Researcher: The target is a bacterial HicB family antitoxin from a type II toxin-antitoxin system: MDYVAKVSREGSQWLVEFPDCPGCATYGNSKAEAQAMAKEALDLWLESELAHGAVPPRPAYDSAKGWRITVEITLAMAIQLRWLREDRNLTQGQLAKMAGVSQQQIAKLERPGGNPTVKTLDAVGKALGMRFTGMFQAA

The starting nanobody, numbered sequentially along its chain, is: QVQLQESGGGLVQAGGSLRLSCAASGSTFSIYSMGWYRQAPGKQRELVAVIFRGSTYYADSVKGRFTISRDNAKNTVYLQMDSLRPEDTAVYYCNAKTLAPKFAAYWGQGTQVTVSS

This is the structural model for those sequences.
Amino acid sequence: MDYVAKVSREGSQWLVEFPDCPGCATYGNSKAEAQAMAKEALDLWLESELAHGAVPPRPAYDSAKGWRITVEITLAMAIQLRWLREDRNLTQGQLAKMAGVSQQQIAKLERPGGNPTVKTLDAVGKALGMRFTGMFQAA
Amino acid sequence: QVQLQESGGGLVQAGGSLRLSCAASGSTFSIYSMGWYRQAPGKQRELVAVIFRGSTYYADSVKGRFTISRDNAKNTVYLQMDSLRPEDTAVYYCNAKTLAPKFAAYWGQGTQVTVSS
Repeated sequence: MDYVAKVSREGSQWLVEFPDCPGCATYGNSKAEAQAMAKEALDLWLESELAHGAVPPRPAYDSAKGWRITVEITLAMAIQLRWLREDRNLTQGQLAKMAGVSQQQIAKLERPGGNPTVKTLDAVGKALGMRFTGMFQAA
Repeated sequence: QVQLQESGGGLVQAGGSLRLSCAASGSTFSIYSMGWYRQAPGKQRELVAVIFRGSTYYADSVKGRFTISRDNAKNTVYLQMDSLRPEDTAVYYCNAKTLAPKFAAYWGQGTQVTVSS
């Protein structure tokens, strides 16, 4: 799951902003530093939204000149499950019942720092009418 | 370390106006954005407006009615709310975000806005 960053130069610094994530910005003194800071800023911005009861915005901004920044995988899964549940107008309790798991397990899946089992992801995905498919790919 | 204090909430009739204030104290030199979120009972917290550098953002539900502004000398952000509707009833939370070397987010305790029909 990726967001595209808008990049500009301000003197000797690289300014990085996320149009889909209002107020998510950072800078660096080199391109490499700015890319690393962009990754950290995006993950922490999304984590803060999720932790404080907001639904994170969906990626919509795209630009050939922008940087594609990948969200941390466990955070990305938590956000995608929250979006899928919200799209279906389901409560956590309703989804838990459908998936044969506890509501507390659903709540943990949708919080930052979750580490669900593949079996749990498969059960929840099936309850949502989705297939969870994981594959290793070269970096 | 940033502390945020909201003020200016209250009861107002539909079509009326309120001005919210949020004063920042502590390590305010590291703040790069300030903004307002709101949360109605039983609803998710919603981003309302953000101001950072020379840019502003508004949720579609408040565009043309709400205006965010910042007084850098006072480290204070304002939300001018005009043409208020009952749907604007919520607790309004001030938010501040600090920039590198580490990102951090800070929140106020909230101020109640109630819009009666």

Modeller: Every structure and outcome here reflects how a prediction model sees the interface, and none is a laboratory measurement.

Researcher: What happens with tyrosine in place of Phe103, in the binder's CDR3?

Modeller: That design ranks far lower than the start. Phe103 rests against the target's Leu44 and Trp45, whereas the tyrosine version has no reliable placement. The added hydroxyl may be hard to accommodate among those nonpolar side chains.

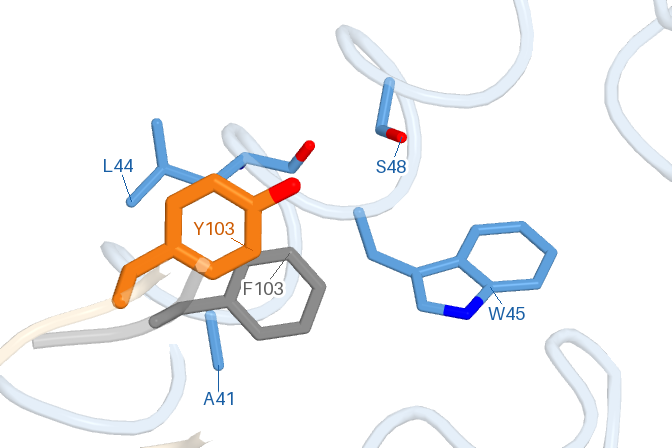
Tyrosine (orange) in place of Phe103 (gray), laid onto the earlier pose beside target Ala41, Leu44, Trp45 and Ser48 (blue). The close-ups each come from a single predicted structure, whose polar contacts are dashed; the description keeps to bonds found in a majority of the models.

Researcher: And threonine in place of Tyr57, in CDR2?

Modeller: It ranks lower. Tyr57 lies against the target's Pro22, and with threonine the binder's position becomes uncertain. Aromatic rings often stack well on proline, which a short side chain probably cannot imitate.

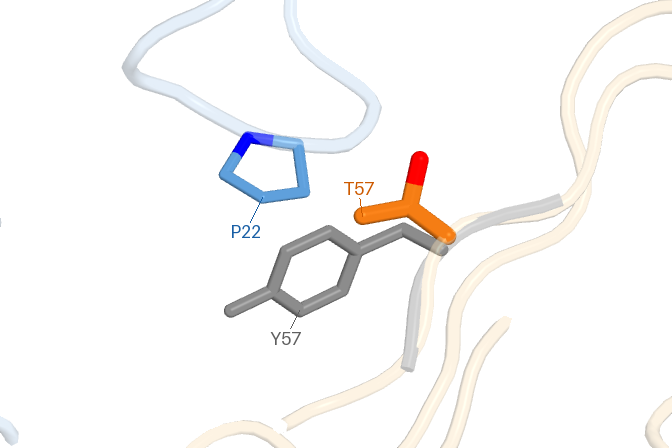
Threonine in place of Tyr57, beside target Pro22.

Researcher: What about glycine in place of Tyr57?

Modeller: By the model, binding is much less likely. Glycine leaves no side chain to cover the target's Pro22 and may also loosen the binder's backbone. No dependable complex emerges.

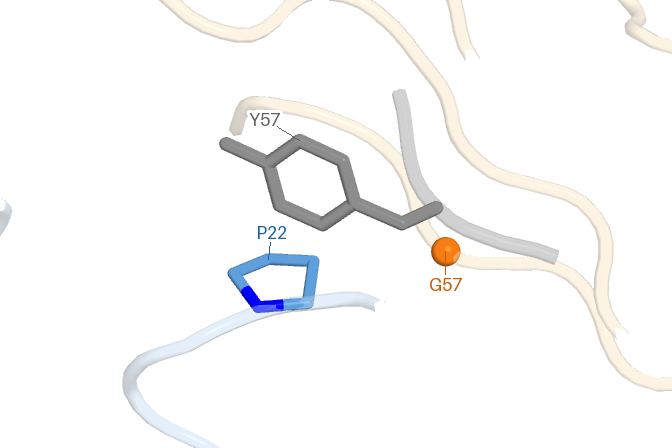
Glycine in place of Tyr57, with target Pro22.

Researcher: How does histidine in place of Ser33 fare, in CDR1?

Modeller: It falls far below the running best. Ser33 only grazes the target's Gly23, and the histidine design cannot be placed with confidence. A ring may be too bulky so near the target's backbone.

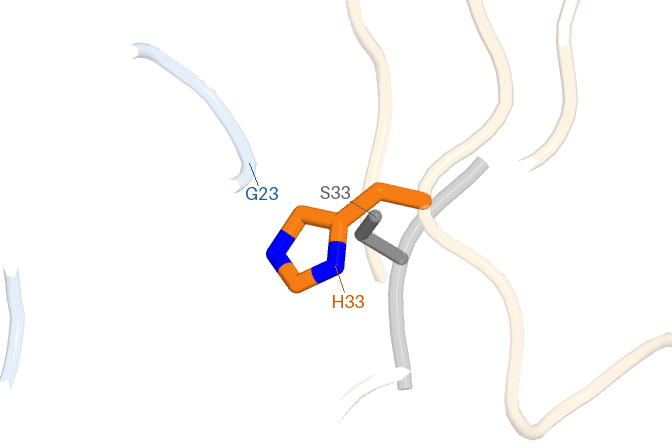
Histidine in place of Ser33, near target Gly23.

Researcher: And serine in place of Tyr57?

Modeller: The ranking drops sharply. The pose is uncertain, and a small polar side chain seems a poor substitute for the ring against the target's Pro22, even though it too carries a hydroxyl.

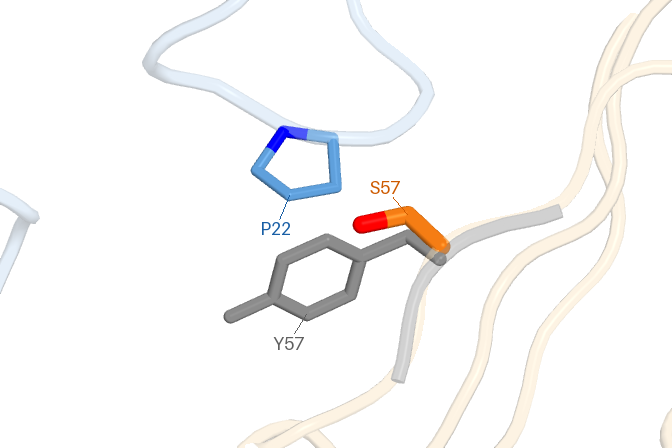
Serine in place of Tyr57, next to target Pro22.

Researcher: What does leucine in place of Phe52 do, in CDR2?

Modeller: It makes predicted binding far less likely. Phe52 only brushes the target's Glu17, yet leucine leaves the model without a clear pose. So light a contact does not explain so large a loss.

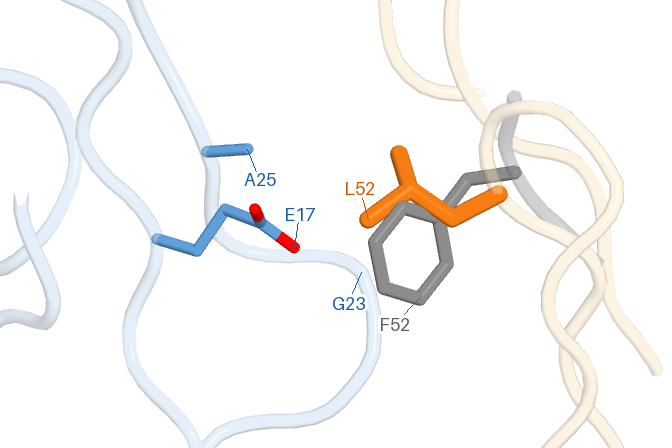
Leucine in place of Phe52, with target Glu17, Gly23 and Ala25.

Researcher: How about phenylalanine in place of Tyr32, in CDR1?

Modeller: It ranks about level, so the start remains the running best. Tyr32 hydrogen-bonds to the target's backbone at Gly23 and Ala25 and leans on Ala25. Phenylalanine keeps only the packing, suggesting that those hydrogen bonds add little overall.

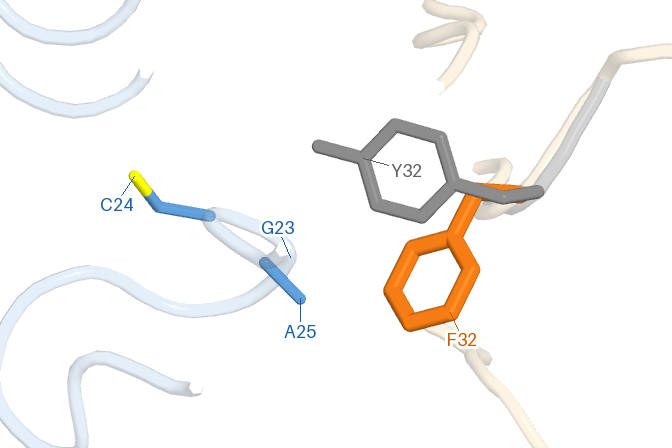
Phenylalanine in place of Tyr32, beside target Gly23, Cys24 and Ala25.

Researcher: And lysine in place of Val50, in CDR2?

Modeller: This design ranks much lower. Valine sits against the target's Pro22, while lysine yields no trustworthy pose. A long, charged side chain is probably costly in a snug nonpolar spot.

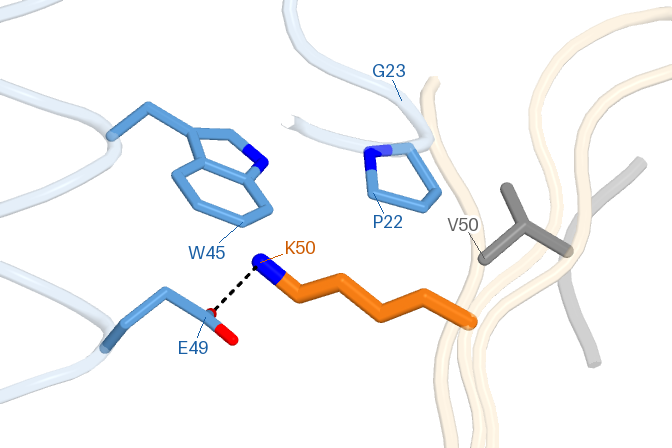
Lysine in place of Val50, with target Pro22, Gly23, Trp45 and Glu49.

Researcher: What comes of aspartate in place of Phe103?

Modeller: The model finds it far less likely to bind. The ring that meets the target's Leu44 and Trp45 is gone, and the pose is unresolved. Burying a negative charge against that hydrophobic surface is presumably unfavorable.

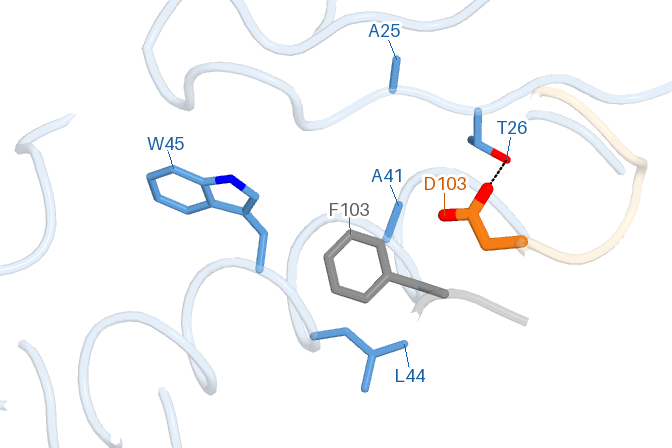
Aspartate in place of Phe103, near target Ala41, Leu44 and Trp45.

Researcher: And valine in place of Tyr32?

Modeller: The ranking hardly moves, and tyrosine stays. Valine makes no lasting target contact, giving up both the backbone hydrogen bonds and the contact with Ala25. The interface apparently manages without them.

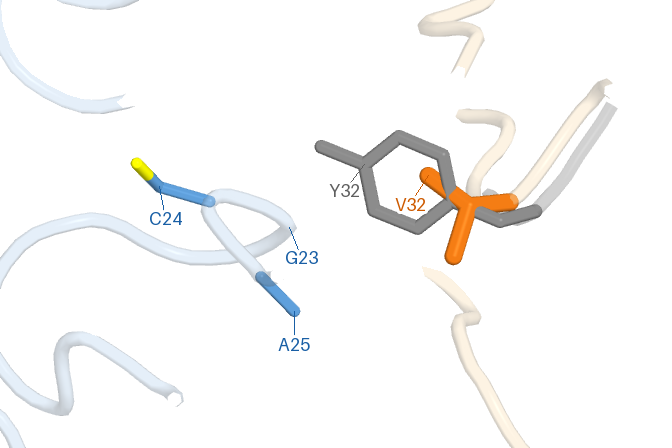
Valine in place of Tyr32, with target Gly23, Cys24 and Ala25.

Researcher: What about tryptophan in place of Arg53, in CDR2?

Modeller: It ranks higher and becomes the running best. Arginine forms a salt bridge with the target's Glu10, whereas tryptophan lies across the strand at Ala25, Thr26 and Tyr27. Covering that surface with a broad ring plausibly gains more than a charge pair that competes with water.

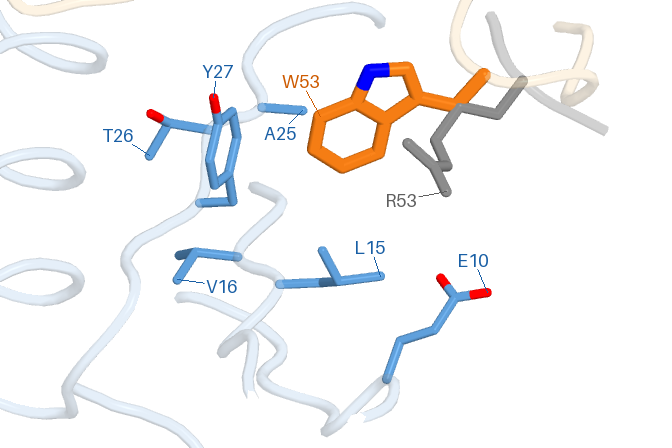
Tryptophan in place of Arg53, with target Glu10, Leu15, Ala25, Thr26 and Tyr27.

Researcher: With Trp53 carried forward, how does isoleucine in place of Val50 do?

Modeller: It ranks below the running best. Valine now fits against the target's Pro22 and Gly23, but isoleucine only skims them despite being larger. Its extra carbon may spoil the fit.

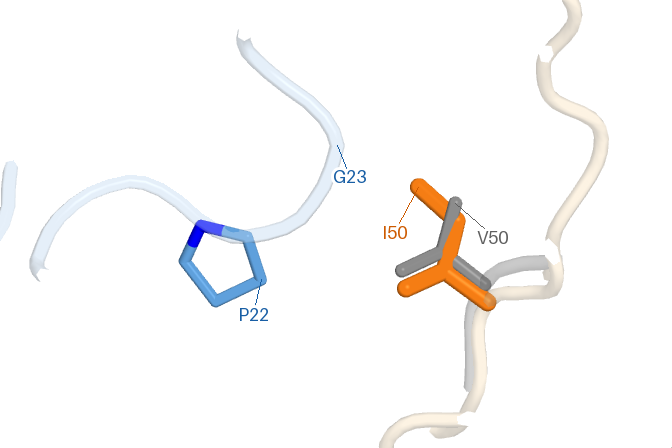
Isoleucine in place of Val50, beside target Pro22 and Gly23.

Researcher: And asparagine in place of Ala100, in CDR3?

Modeller: Predicted binding becomes much less likely. Ala100 has no persistent target contact, and asparagine gives no convincing pose, so the contacts offer no explanation. An altered loop shape is one possibility.

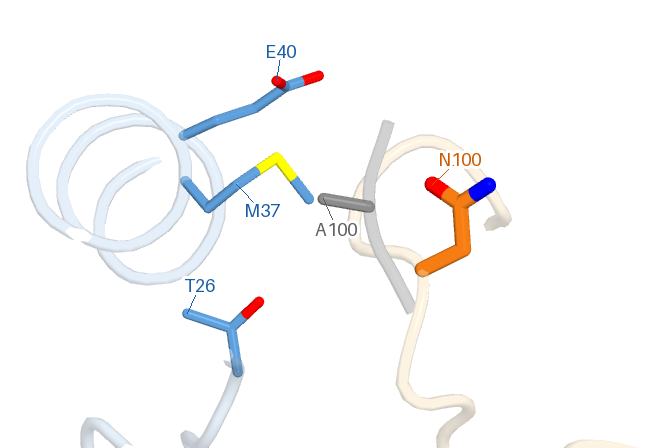
Asparagine in place of Ala100, with target Thr26, Met37 and Glu40.

Researcher: What happens with tyrosine in place of Lys97, also in CDR3?

Modeller: That design is more likely to bind, by the model, and takes over as the running best. Both side chains press against the target's Trp45. Tyrosine probably suits it by offering an aromatic surface with no charge to bury.

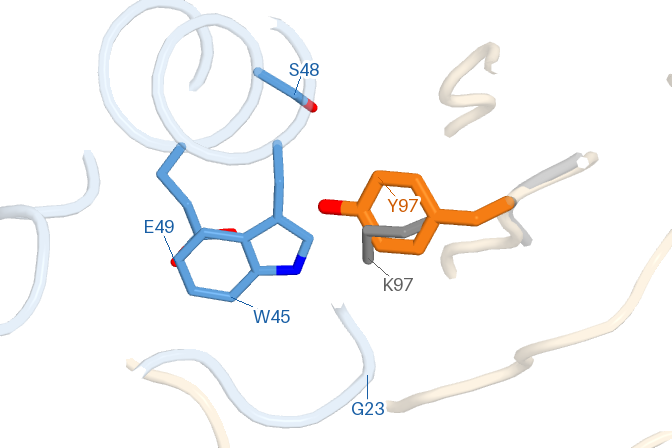
Tyrosine in place of Lys97, near target Trp45, Ser48 and Glu49.

Researcher: Keeping Trp53 and Tyr97, what about valine in place of Tyr57?

Modeller: It ranks far lower. Valine still reaches the target's Pro22, and the binder's Trp53 gains contact with target Leu15. Merely touching the proline seems insufficient, which again suggests a preference for the broad ring.

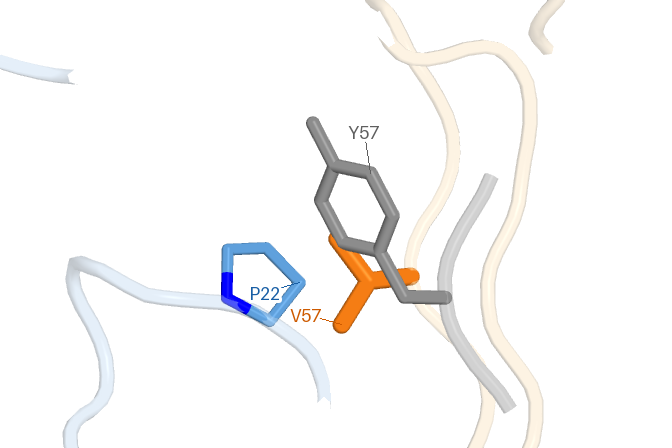
Valine in place of Tyr57, beside target Pro22.

Researcher: And isoleucine in place of Tyr32?

Modeller: The ranking rises, making this the running best. Isoleucine keeps the contact with the target's Ala25 but loses tyrosine's hydrogen bonds. The binder's Ser33 now nestles against target Gly23 and hydrogen-bonds to its backbone, while binder Phe52 settles against target Glu17. Isoleucine may let its neighbors approach more closely than a ring does, while reaching further than valine. However, the valine and phenylalanine designs lack Trp53 and Tyr97, so the comparison is imperfect.

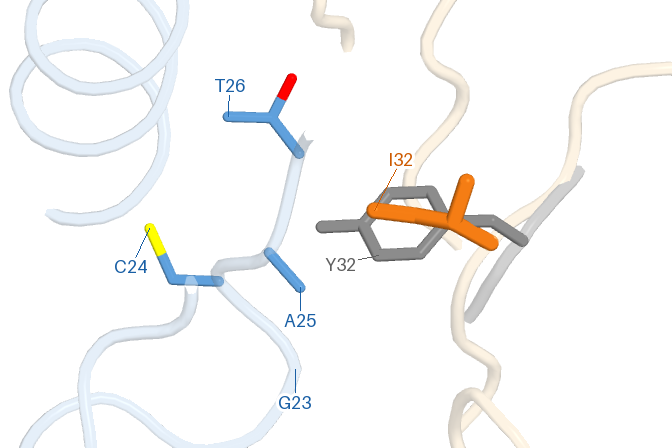
Isoleucine in place of Tyr32, with target Gly23, Cys24, Ala25 and Thr26.

Researcher: With Ile32 retained too, what does leucine in place of Phe103 do?

Modeller: It ranks about the same, and phenylalanine stays. In the running best, Phe103 meets the target's Glu40, Ala41 and Leu44, and its backbone hydrogen-bonds to Glu40. Leucine loses that bond and contacts Met37, Glu40 and Ala41, while binder Tyr97 gains a hydrogen bond to target Ser48. This helix appears to accept another purely hydrophobic side chain.

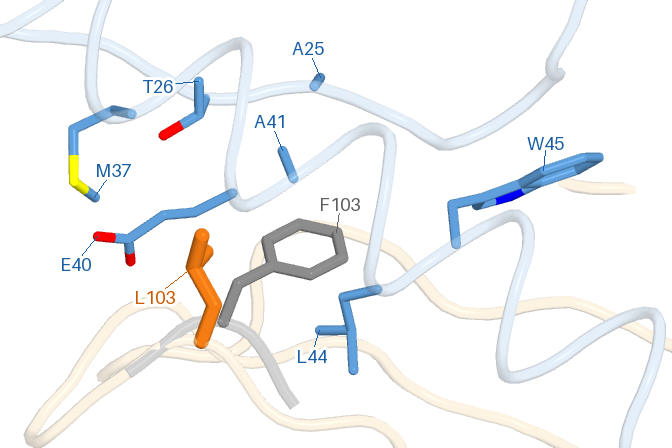
Leucine in place of Phe103, beside target Met37, Glu40, Ala41 and Leu44.

Researcher: And phenylalanine in place of Val50?

Modeller: It lands far below the running best. The ring touches the target's Gly23 as well as Pro22, but binder Ser33 loses its hold on Gly23, and binder Ile32 shifts from target Ala25 to Thr26 and Tyr27. Although binder Arg45 gains a hydrogen bond to target His52, the extra bulk seems to push CDR1 out of position.

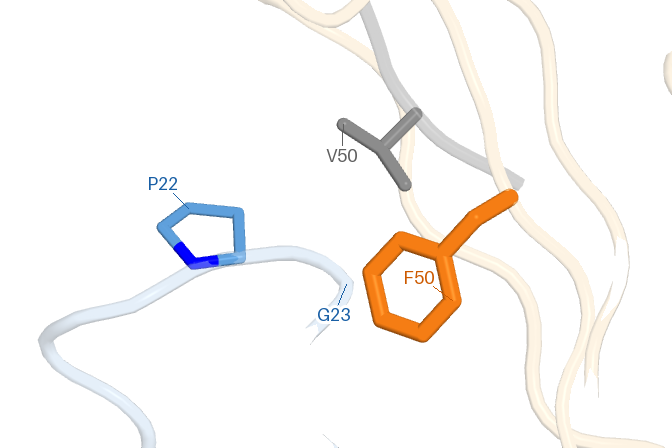
Phenylalanine in place of Val50, with target Pro22 and Gly23.

Researcher: Which design is best overall?

Modeller: The one with isoleucine in place of Tyr32, tryptophan in place of Arg53 and tyrosine in place of Lys97. It ranks far higher than the start, and its interface is predicted with confidence.

Its sequence is: QVQLQESGGGLVQAGGSLRLSCAASGSTFSIISMGWYRQAPGKQRELVAVIFWGSTYYADSVKGRFTISRDNAKNTVYLQMDSLRPEDTAVYYCNAYTLAPKFAAYWGQGTQVTVSS

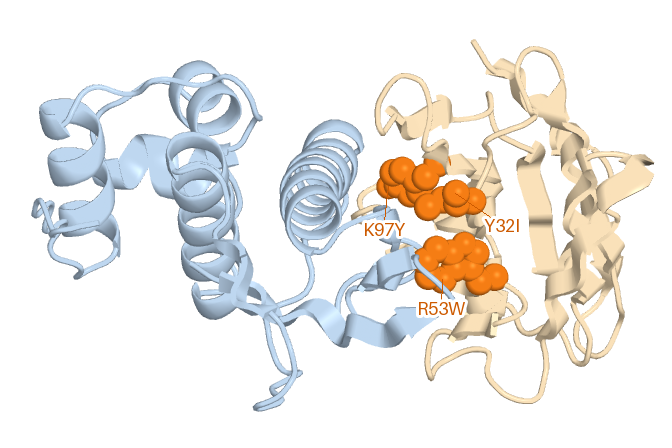
The whole final complex, with the target pale blue, the binder pale orange and side chains that differ from the start as orange spheres.

Researcher: What does this target want from a binder?

Modeller: The predictions favor nonpolar surfaces of carefully matched size. Along the target's strand from Ala25 to Tyr27, that means the binder's branched Ile32 and aromatic Phe52 and Trp53, with Leu99 alongside. Around target Pro22 and Gly23, they favor a ring at binder position 57, compact valine at 50 and small serine at 33. Against the target helix bearing Leu44 and Trp45, they favor tyrosine at 97 and phenylalanine or leucine at 103.

The binder's framework supplies modelled hydrogen bonds: Tyr37 to target Glu49, Gln44 to target Arg82 and Glu86, Arg45 to the target backbone at His52 and Gly53, and Trp107 to target Ser48 and His52. No mutation tests their importance, or that of Leu99.

The predictions argue against enlarging the binder's Ser33, Val50 or Ala100, removing the rings at 52 or 57, and putting a hydroxyl or a negative charge at 103.